# Swapping side chains on a minibinder for a KilA-N domain protein

The target is a KilA-N DNA-binding domain-containing protein from Nitrospirota.

Target sequence: MPENQLNGRSLSVIAKDIAEGFVTMNPQLLKRFSAENYKELHQFLRKSQKDIRGQNFPTKDVLAIRKRNVRLQRLHQAVTIVEYSAREKRIPLL

Starting minibinder: SLMDEIQELQEKYEDNEEAQIIFYVMWELLDVDTDESEKIIKRFIKAFKNGKDKEELKEILKEVAEYKDEFKFDFDVDELDKVLNN

The two are predicted to dock like this:
């Protein structure tokens, strides 16, 4: 079984790649996920949001602020897709 | 959707430093996902569409500061208000 699909470390990498725009979340990526995979990916996406929010606000670096906002946008989109898909499958995430 | 509207504003104001700060606040509010946070986001969006009304944006930031414990924000809204006034 490929580690990058069911390994928590692989899901952590997927969440980071989503923030950076290397992976675009869509429902097809979730088709083979177990309930545990949904919960882990959701947790890693939320942790990525929290890590970004915990960074010092770069008030004098417009490019850094803009990059931060785009990363948050991508993570919010991914979280929304994961939560909607989990709800359809009746998988509790919280 | 509110997410789509925020994205449109980010594209329109990509080089505006004050706007980037407000987008940061709007993304935090979107994650809170309550009726009150949605109302605040809609007020921000309206202020941007009405010519980027800085006085309205400042007033909205003051309102967000009143809800910071309730919204579990990770930033100091008073520091953002200072940046907007510079």
């Amino acid at each position: 079984m490929p580690e990058n699909q069911l390994n928590g470390r692989s899901l952590s990498v997927i969440a980071k790649d989503i923030a950076e725009g290397f992976v675009t979340m869509n429902p097809q990526l979730l088709k083979r996920f177990s309930a545990e995979n949904y919960k882990e990916l959701h947790q890693f996406l939320r942790k990525s949001q929290k890590d970004i929010r915990g960074q010092n606000f770069p008030t004098k670096d417009v490019l850094a602020i803009r990059k931060r906002n785009v990363r948050l946008q991508r993570l919010h989109q991914a979280v929304t897709i994961v939560e909607y898909s989990a709800r359809e499958k009746r998988i509790p995430l919280l | 959707s509110l997410m789509d509207e925020i994205q449109e504003l980010q594209e329109k104001y990509e080089d505006n430093e004050e706007a980037q700060i407000i987008f940061y606040v709007m993304w935090e509010l979107l994650d809170v996902d309550t009726d009150e946070s949605e109302k605040i986001i809609k007020r921000f969006i309206k202020a941007f569409k009405n010519g980027k009304d800085k006085e309205e944006l400042k007033e909205i930031l003051k309102e967000v500061a009143e809800y910071k414990d309730e919204f579990k924000f990770d930033f100091d809204v008073d520091e953002l208000d200072k940046v907007l006034n510079n």

All structures and binding changes described here are computational predictions, not experimental observations.

## Design 1: Q10Y

The starting binder is our first reference. Its Gln10, on helix 1, hydrogen-bonds to the target's Gln73, and here it becomes tyrosine.

For the Q10Y variant, predicted affinity falls relative to the reference. The complex cannot be modelled reliably, so there are no new contacts to read. A rigid, bulky ring may be unable to reproduce the pairing of the two amides. Gln10 stays.

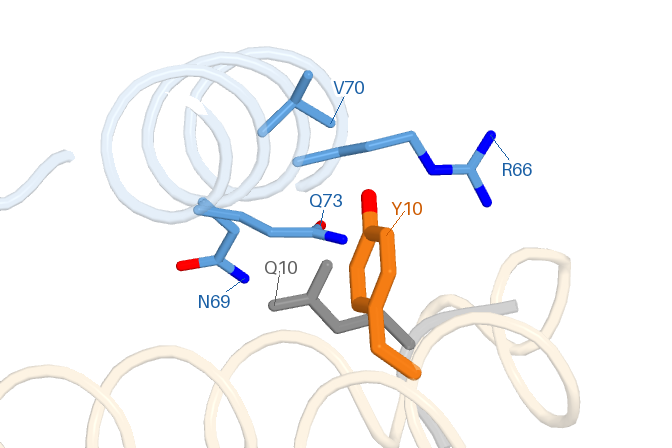
The Q10Y swap, with the old side chain in gray, the new one in orange, and target residues Arg66, Asn69, Val70 and Gln73 in blue. Here and below, any dashes link polar atoms that lie close in one sampled model; only those that persist from model to model count as bonds in the text.

## Design 2: E14S, Q20R and I21L

The binder's Glu14, in a loop, forms a salt bridge with target Arg66. On binder helix 2, Gln20 lies against the target's Ile65 and Arg66 and hydrogen-bonds to its Asn69, while Ile21 rests on target Phe57.

Carrying these swaps, the binder is predicted to bind worse than the reference, and its placement becomes uncertain. Removing an acid and adding an arginine beside target Arg66 looks electrostatically unfavorable, though no single swap can be blamed. None is kept.

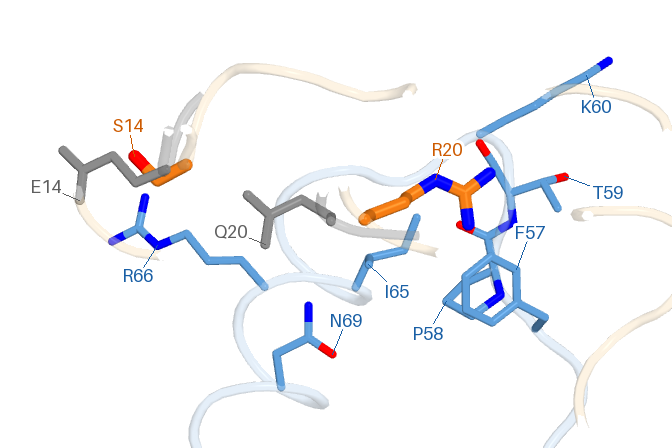
Q20R and E14S, with the variant laid onto the reference's pose, shown with target Phe57, Pro58, Thr59, Lys60, Ile65, Arg66 and Asn69.

## Design 3: F23Y

Phe23, on binder helix 2, only grazes the target's Asn69. The swap adds a hydroxyl to its ring.

In the computed complex, F23Y binds less favorably than the reference and is dropped. No dependable pose emerges, so the contacts do not explain why so small an addition matters.

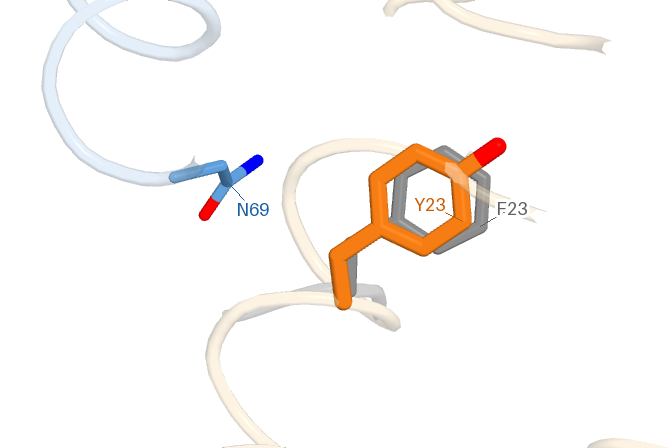
F23Y beside target Asn69.

## Design 4: Q20L, F23Y and Y24V

F23Y now comes with two other swaps on helix 2. The binder's Gln20 hydrogen-bonds to target Asn69, and its Tyr24 lies against target Phe57 and Arg68, with a backbone hydrogen bond to the same asparagine.

Think of this set as a predicted downgrade to binding, again without a trustworthy pose. Leucine cannot make the side-chain hydrogen bond of Gln20, which may contribute, but F23Y is already unfavorable alone. The reference stands.

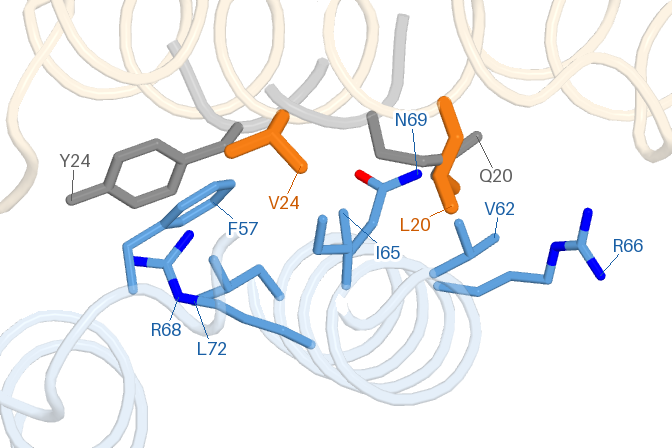
Q20L and Y24V among target Phe57, Val62, Ile65, Arg66, Arg68, Asn69 and Leu72.

## Design 5: E14Y and D31H

Both swaps replace a binder acid held in a salt bridge: Glu14 pairs with target Arg66, and Asp31, on helix 2, with target Arg53.

When they are introduced into the reference, modelled binding is weakened. The new rings cannot be placed with confidence, but neither carries a negative charge, so lost attraction to the arginines is a reasonable guess. Both acids stay.

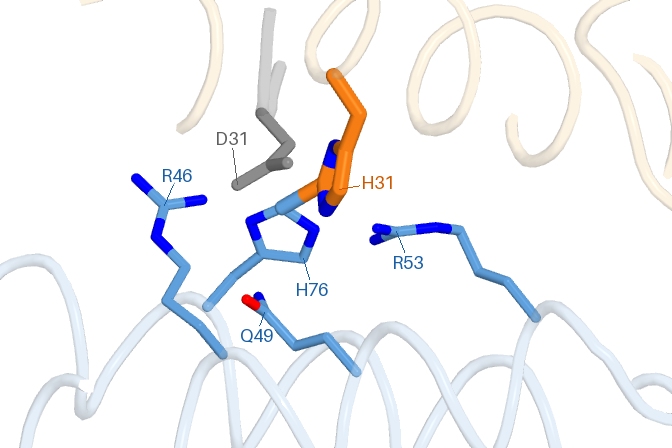
D31H with target Arg46, Gln49, Arg53 and His76.

## Design 6: Q20I and D74E

The binder's Gln20, which touches target Ile65, Arg66 and Asn69, becomes isoleucine. Its Asp74, a loop residue with no persistent target contact, becomes glutamate.

Versus the reference, this pair is predicted to bind worse, and the binding geometry is unresolved. It is set aside. Every replacement of Gln20 so far accompanies a loss, which suggests that its amide suits target Asn69, although other swaps are present each time.

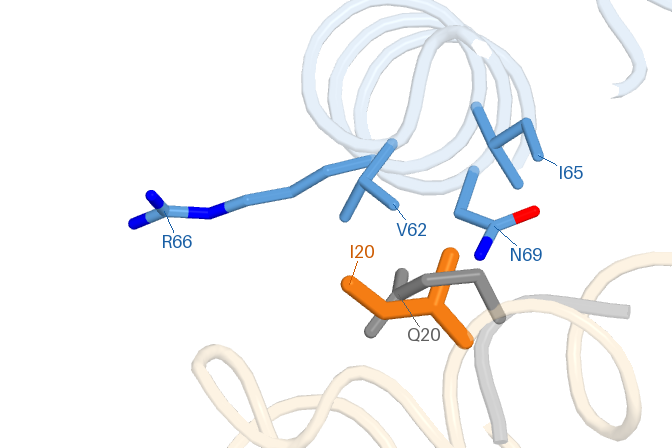
Q20I with target Val62, Ile65, Arg66 and Asn69.

## Design 7: Y24S

The binder's Tyr24 leans on target Phe57 and Arg68 and has a backbone hydrogen bond with target Asn69. Serine removes the ring and puts a hydroxyl close to the helix.

For Y24S, predicted affinity rises sharply, and this becomes the reference. Ser24 gives up target Arg68, still touches Phe57, and now hydrogen-bonds to Asn69 through its side chain. Further along the helix in either direction, binder Glu17 gains a hydrogen bond to the backbone of target Lys60, and binder Asp31 gains one to target Gln49. My reading is that the tyrosine is too bulky here, and removing it lets all of helix 2 seat better.

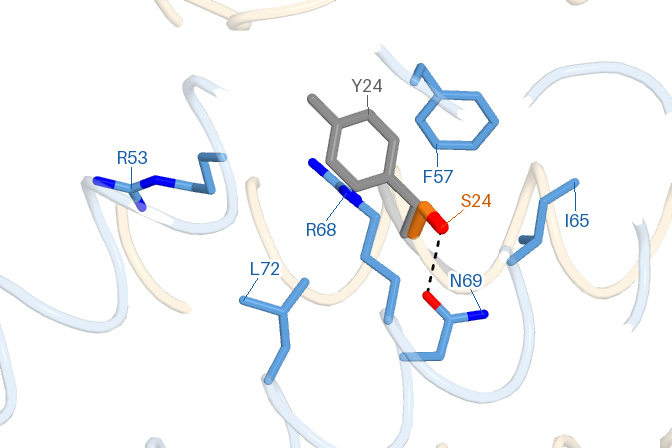
Y24S among target Arg53, Phe57, Ile65, Arg68, Asn69 and Leu72.

## Design 8: Q7M, S24Y and D31E

Gln7, on binder helix 1, touches target Gln73. Binder Ser24, against target Phe57 and Asn69, reverts to tyrosine. Binder Asp31 by now forms salt bridges with the target's Arg46 and Arg53 and hydrogen bonds with its Gln49 and His76.

In the modelled complex, this variant binds far less favorably than the reference and is discarded. Met7 touches target Gln73 and Gln77, while Glu31 keeps the bridge to target Arg46 but merely rests against Arg53. Tyr24 resumes its old contacts, and binder Glu17 loses its bond to target Lys60. Given design 7, the returning tyrosine probably explains much of the loss, though Glu31 may add to it.

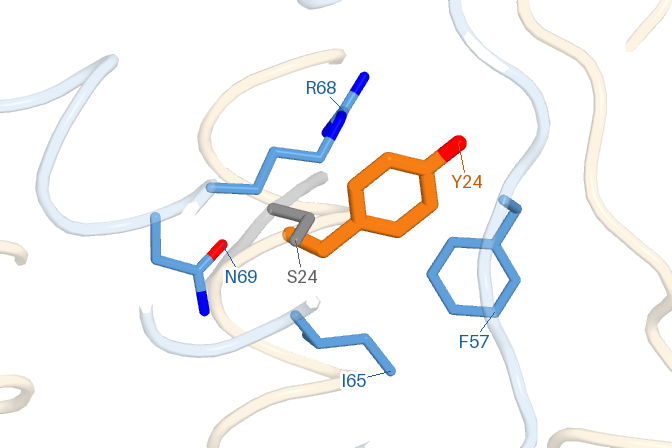
S24Y with target Phe57, Ile65, Arg68 and Asn69.

## Design 9: M3F and Q7M

Both positions lie on binder helix 1, where Met3 contacts target His76 and Gln77, and Gln7 contacts target Gln73.

Carrying M3F and Q7M, the binder is expected to bind better than the reference, and both swaps go forward. Phe3 spans target Gln73, His76 and Gln77, and Met7 stays on Gln73. The binder's Gln10 picks up target Asn69 and its Leu80 regains target Phe57, although its Trp27 leaves target His76. Nonpolar side chains plausibly cover this stretch of target helix more snugly, but the credit belongs to the pair.

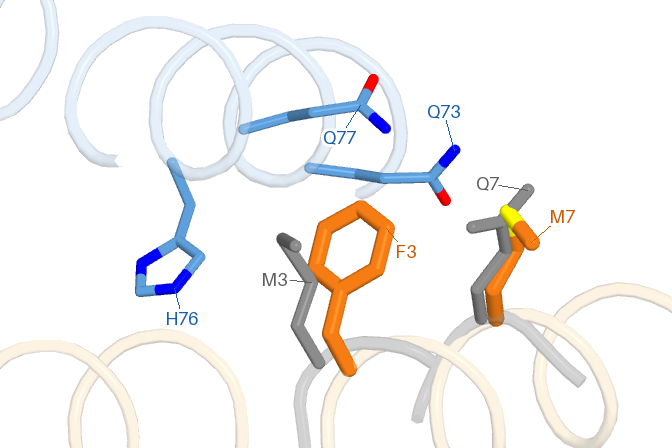
M3F and Q7M against target Gln73, His76 and Gln77.

## Design 10: D31E

This swap alone lengthens the binder's Asp31 by a methylene and preserves its charge. The aspartate engages target Arg46, Gln49, Arg53 and His76.

D31E amounts to a downgrade in predicted binding, so Asp31 stays. Glu31 holds the other partners but loses target Arg53, and a distant salt bridge between binder Asp15 and target Arg66 also goes. Charge alone seems insufficient: the shorter side chain probably puts the carboxylate where Arg46 and Arg53 can share it.

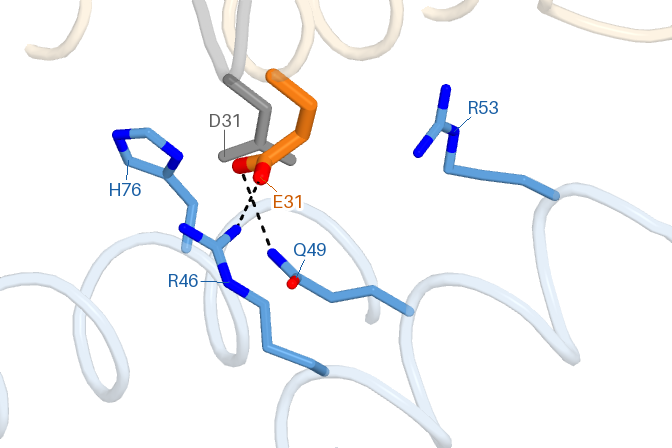
D31E with target Arg46, Gln49, Arg53 and His76.

## Design 11: E11D, F23V and F75I

These binder residues are all marginal to the interface. Glu11 on helix 1 has no lasting contact, Phe23 brushes target Asn69, and Phe75, in a loop, just reaches target Arg53 and Arg68.

When the three swaps enter the reference, computed binding improves, and this design takes its place. Asp11 forms a salt bridge with target Arg66 as binder Asp15 loses its own. Val23 settles against target Asn69, and Ile75 against target Phe57. The smaller side chains may simply fit more closely. Since each gains a contact, I cannot say which matters most.

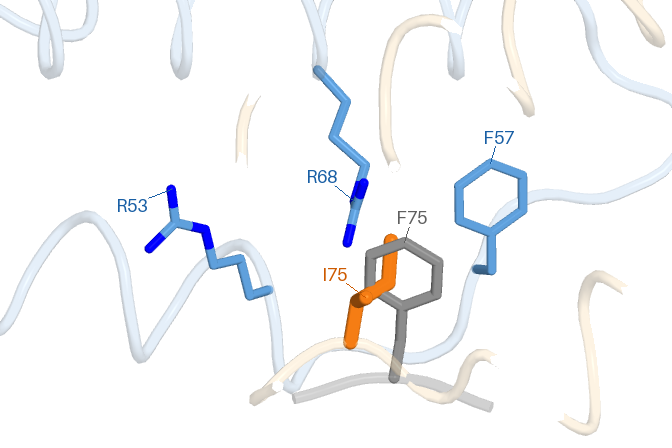
F75I with target Arg53, Phe57 and Arg68.

## Design 12: N16S and E17I

The binder's Asn16, in a loop, skims target Val62. Its neighbor Glu17, on helix 2, hydrogen-bonds to the target's Lys60 backbone and lies against target Val62 and Ile65.

Versus the reference, the pair is predicted to bind about equally well, and it is not adopted. Ser16 remains peripheral. Ile17 loses the hydrogen bond and the Ile65 contact but sits against target Lys60 and Val62, so nonpolar packing may roughly repay what is lost.

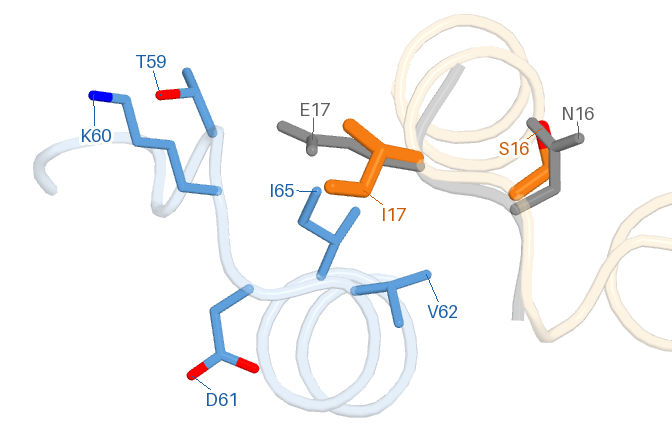
E17I and N16S near target Thr59, Lys60, Asp61, Val62 and Ile65.

## Design 13: D31Y

A neutral aromatic replaces the binder's Asp31, which bridges target Arg46 and Arg53 and hydrogen-bonds to target Gln49 and His76.

For D31Y, computed affinity falls, and the reference is unchanged. Tyr31 spreads over target Arg46, Gln49, Lys50 and Arg53, but the salt bridges and hydrogen bonds are gone. On so positive a patch, packing appears to be a poor substitute for a carboxylate.

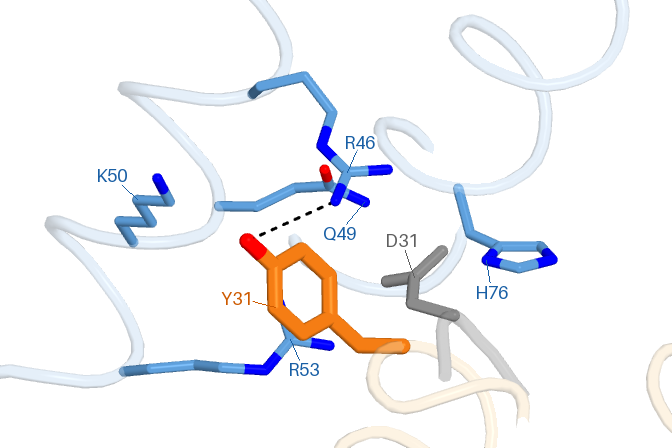
D31Y with target Arg46, Gln49, Lys50, Arg53 and His76.

## Design 14: E28R, D74S and L80M

Glu28, on binder helix 2, forms a salt bridge with target Arg53, which binder Asp74 now touches as well. Leu80, on binder helix 5, rests on target Phe57.

With these swaps, the binder is predicted to bind far worse than the reference, and none is kept. Arg28 leaves target Arg53 for Phe57, while Ser74 and Met80 make no stable contact. The bridge from binder Asp11 to target Arg66 also disappears. I suspect the charge reversal beside Arg53, but the lost packing could matter too.

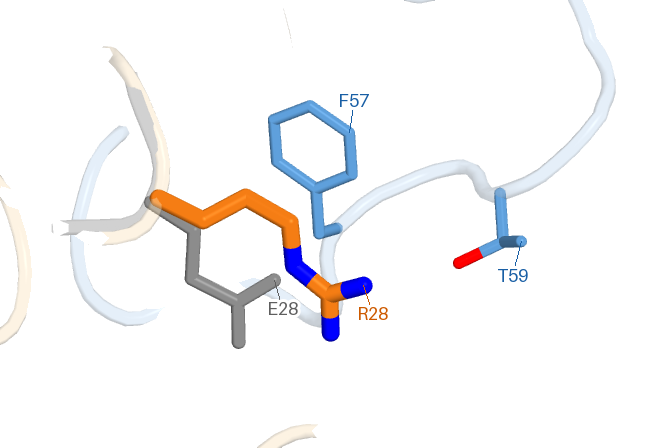
E28R, with the old binder laid onto the new pose, shown with target Phe57 and Thr59.

## Design 15: D31N

Asparagine keeps the size of the binder's Asp31 but removes the charge it presents to target Arg46, Gln49, Arg53 and His76.

In the predicted complex, D31N binds less favorably than the reference and is dropped. Asn31 only brushes target Arg46, Gln49 and Arg53, and binder Glu14 loses its bridge to target Arg66. Together with D31E, this suggests that the site needs both the charge and the short reach of aspartate.

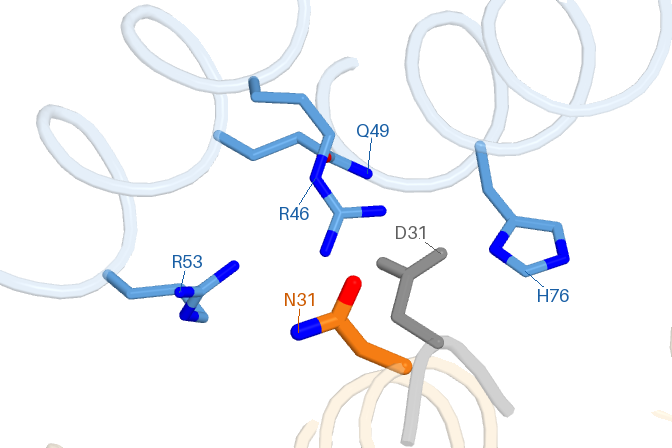
D31N with target Arg46, Gln49, Arg53 and His76.

## Design 16: F3W, S24I and D74E

Each swap enlarges a binder side chain. Phe3 covers target Gln73, His76 and Gln77, Ser24 meets target Phe57 and Asn69, and Asp74 touches target Arg53.

Think of this combination as a large downgrade in predicted binding, which leaves the reference in place. With no reliable pose, the cause is uncertain. Isoleucine adds bulk and removes the hydroxyl at position 24, so it may undo what serine achieves, but its effect is not isolated.

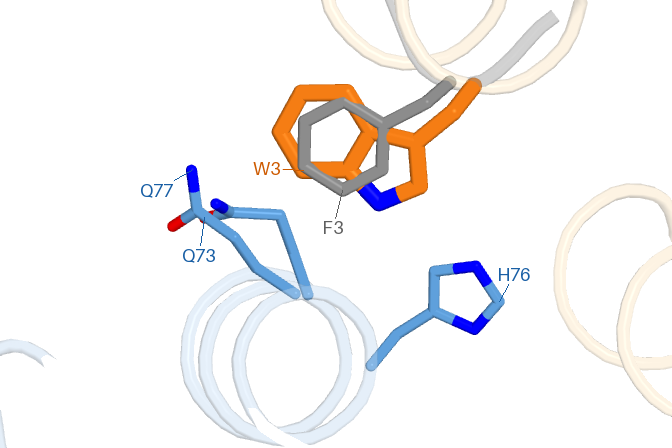
F3W against target Gln73, His76 and Gln77.

## What the target wants from a binder

The best binder overall is design 11, which carries M3F, Q7M, E11D, F23V, Y24S and F75I. It is predicted to bind far better than the start, and its interface is modelled with confidence.

Final sequence: SLFDEIMELQDKYEDNEEAQIIVSVMWELLDVDTDESEKIIKRFIKAFKNGKDKEELKEILKEVAEYKDEFKFDIDVDELDKVLNN

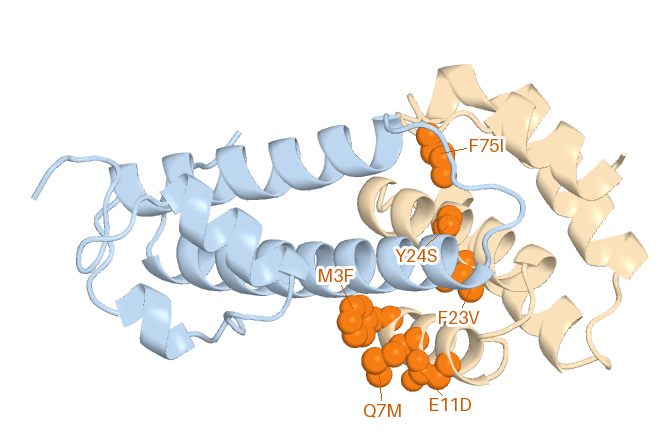
The whole final complex, with the target in pale blue, the binder in pale orange, and side chains that differ from the start as orange spheres.

Binder helix 2 carries most of the interface. At its center, the predictions favor a small hydrogen-bonding residue, Ser24, which joins Gln20 in holding target Asn69, with binder Val23 and Trp27 packed alongside.

They also favor acids facing the target's arginines: binder Asp11 and Glu14 for Arg66, Glu28 for Arg53, and Asp31 between Arg46 and Arg53. The evidence is clearest at position 31, where aspartate outperforms every replacement tried.

Nonpolar side chains complete the modelled interface. Binder Phe3 and Met7 cover the helix around target Gln73, and binder Ile21, Ile75 and Leu80 gather on target Phe57. Binder positions 16 and 17 appear more tolerant.

The predictions argue against bulk at position 24 and against lengthening or neutralizing Asp31. Tyrosine at 10 or 23 is also disfavored, at least in the starting binder. Less certainly, because those swaps come in groups, they advise against replacing Gln20 or placing positive charge opposite the target's arginines.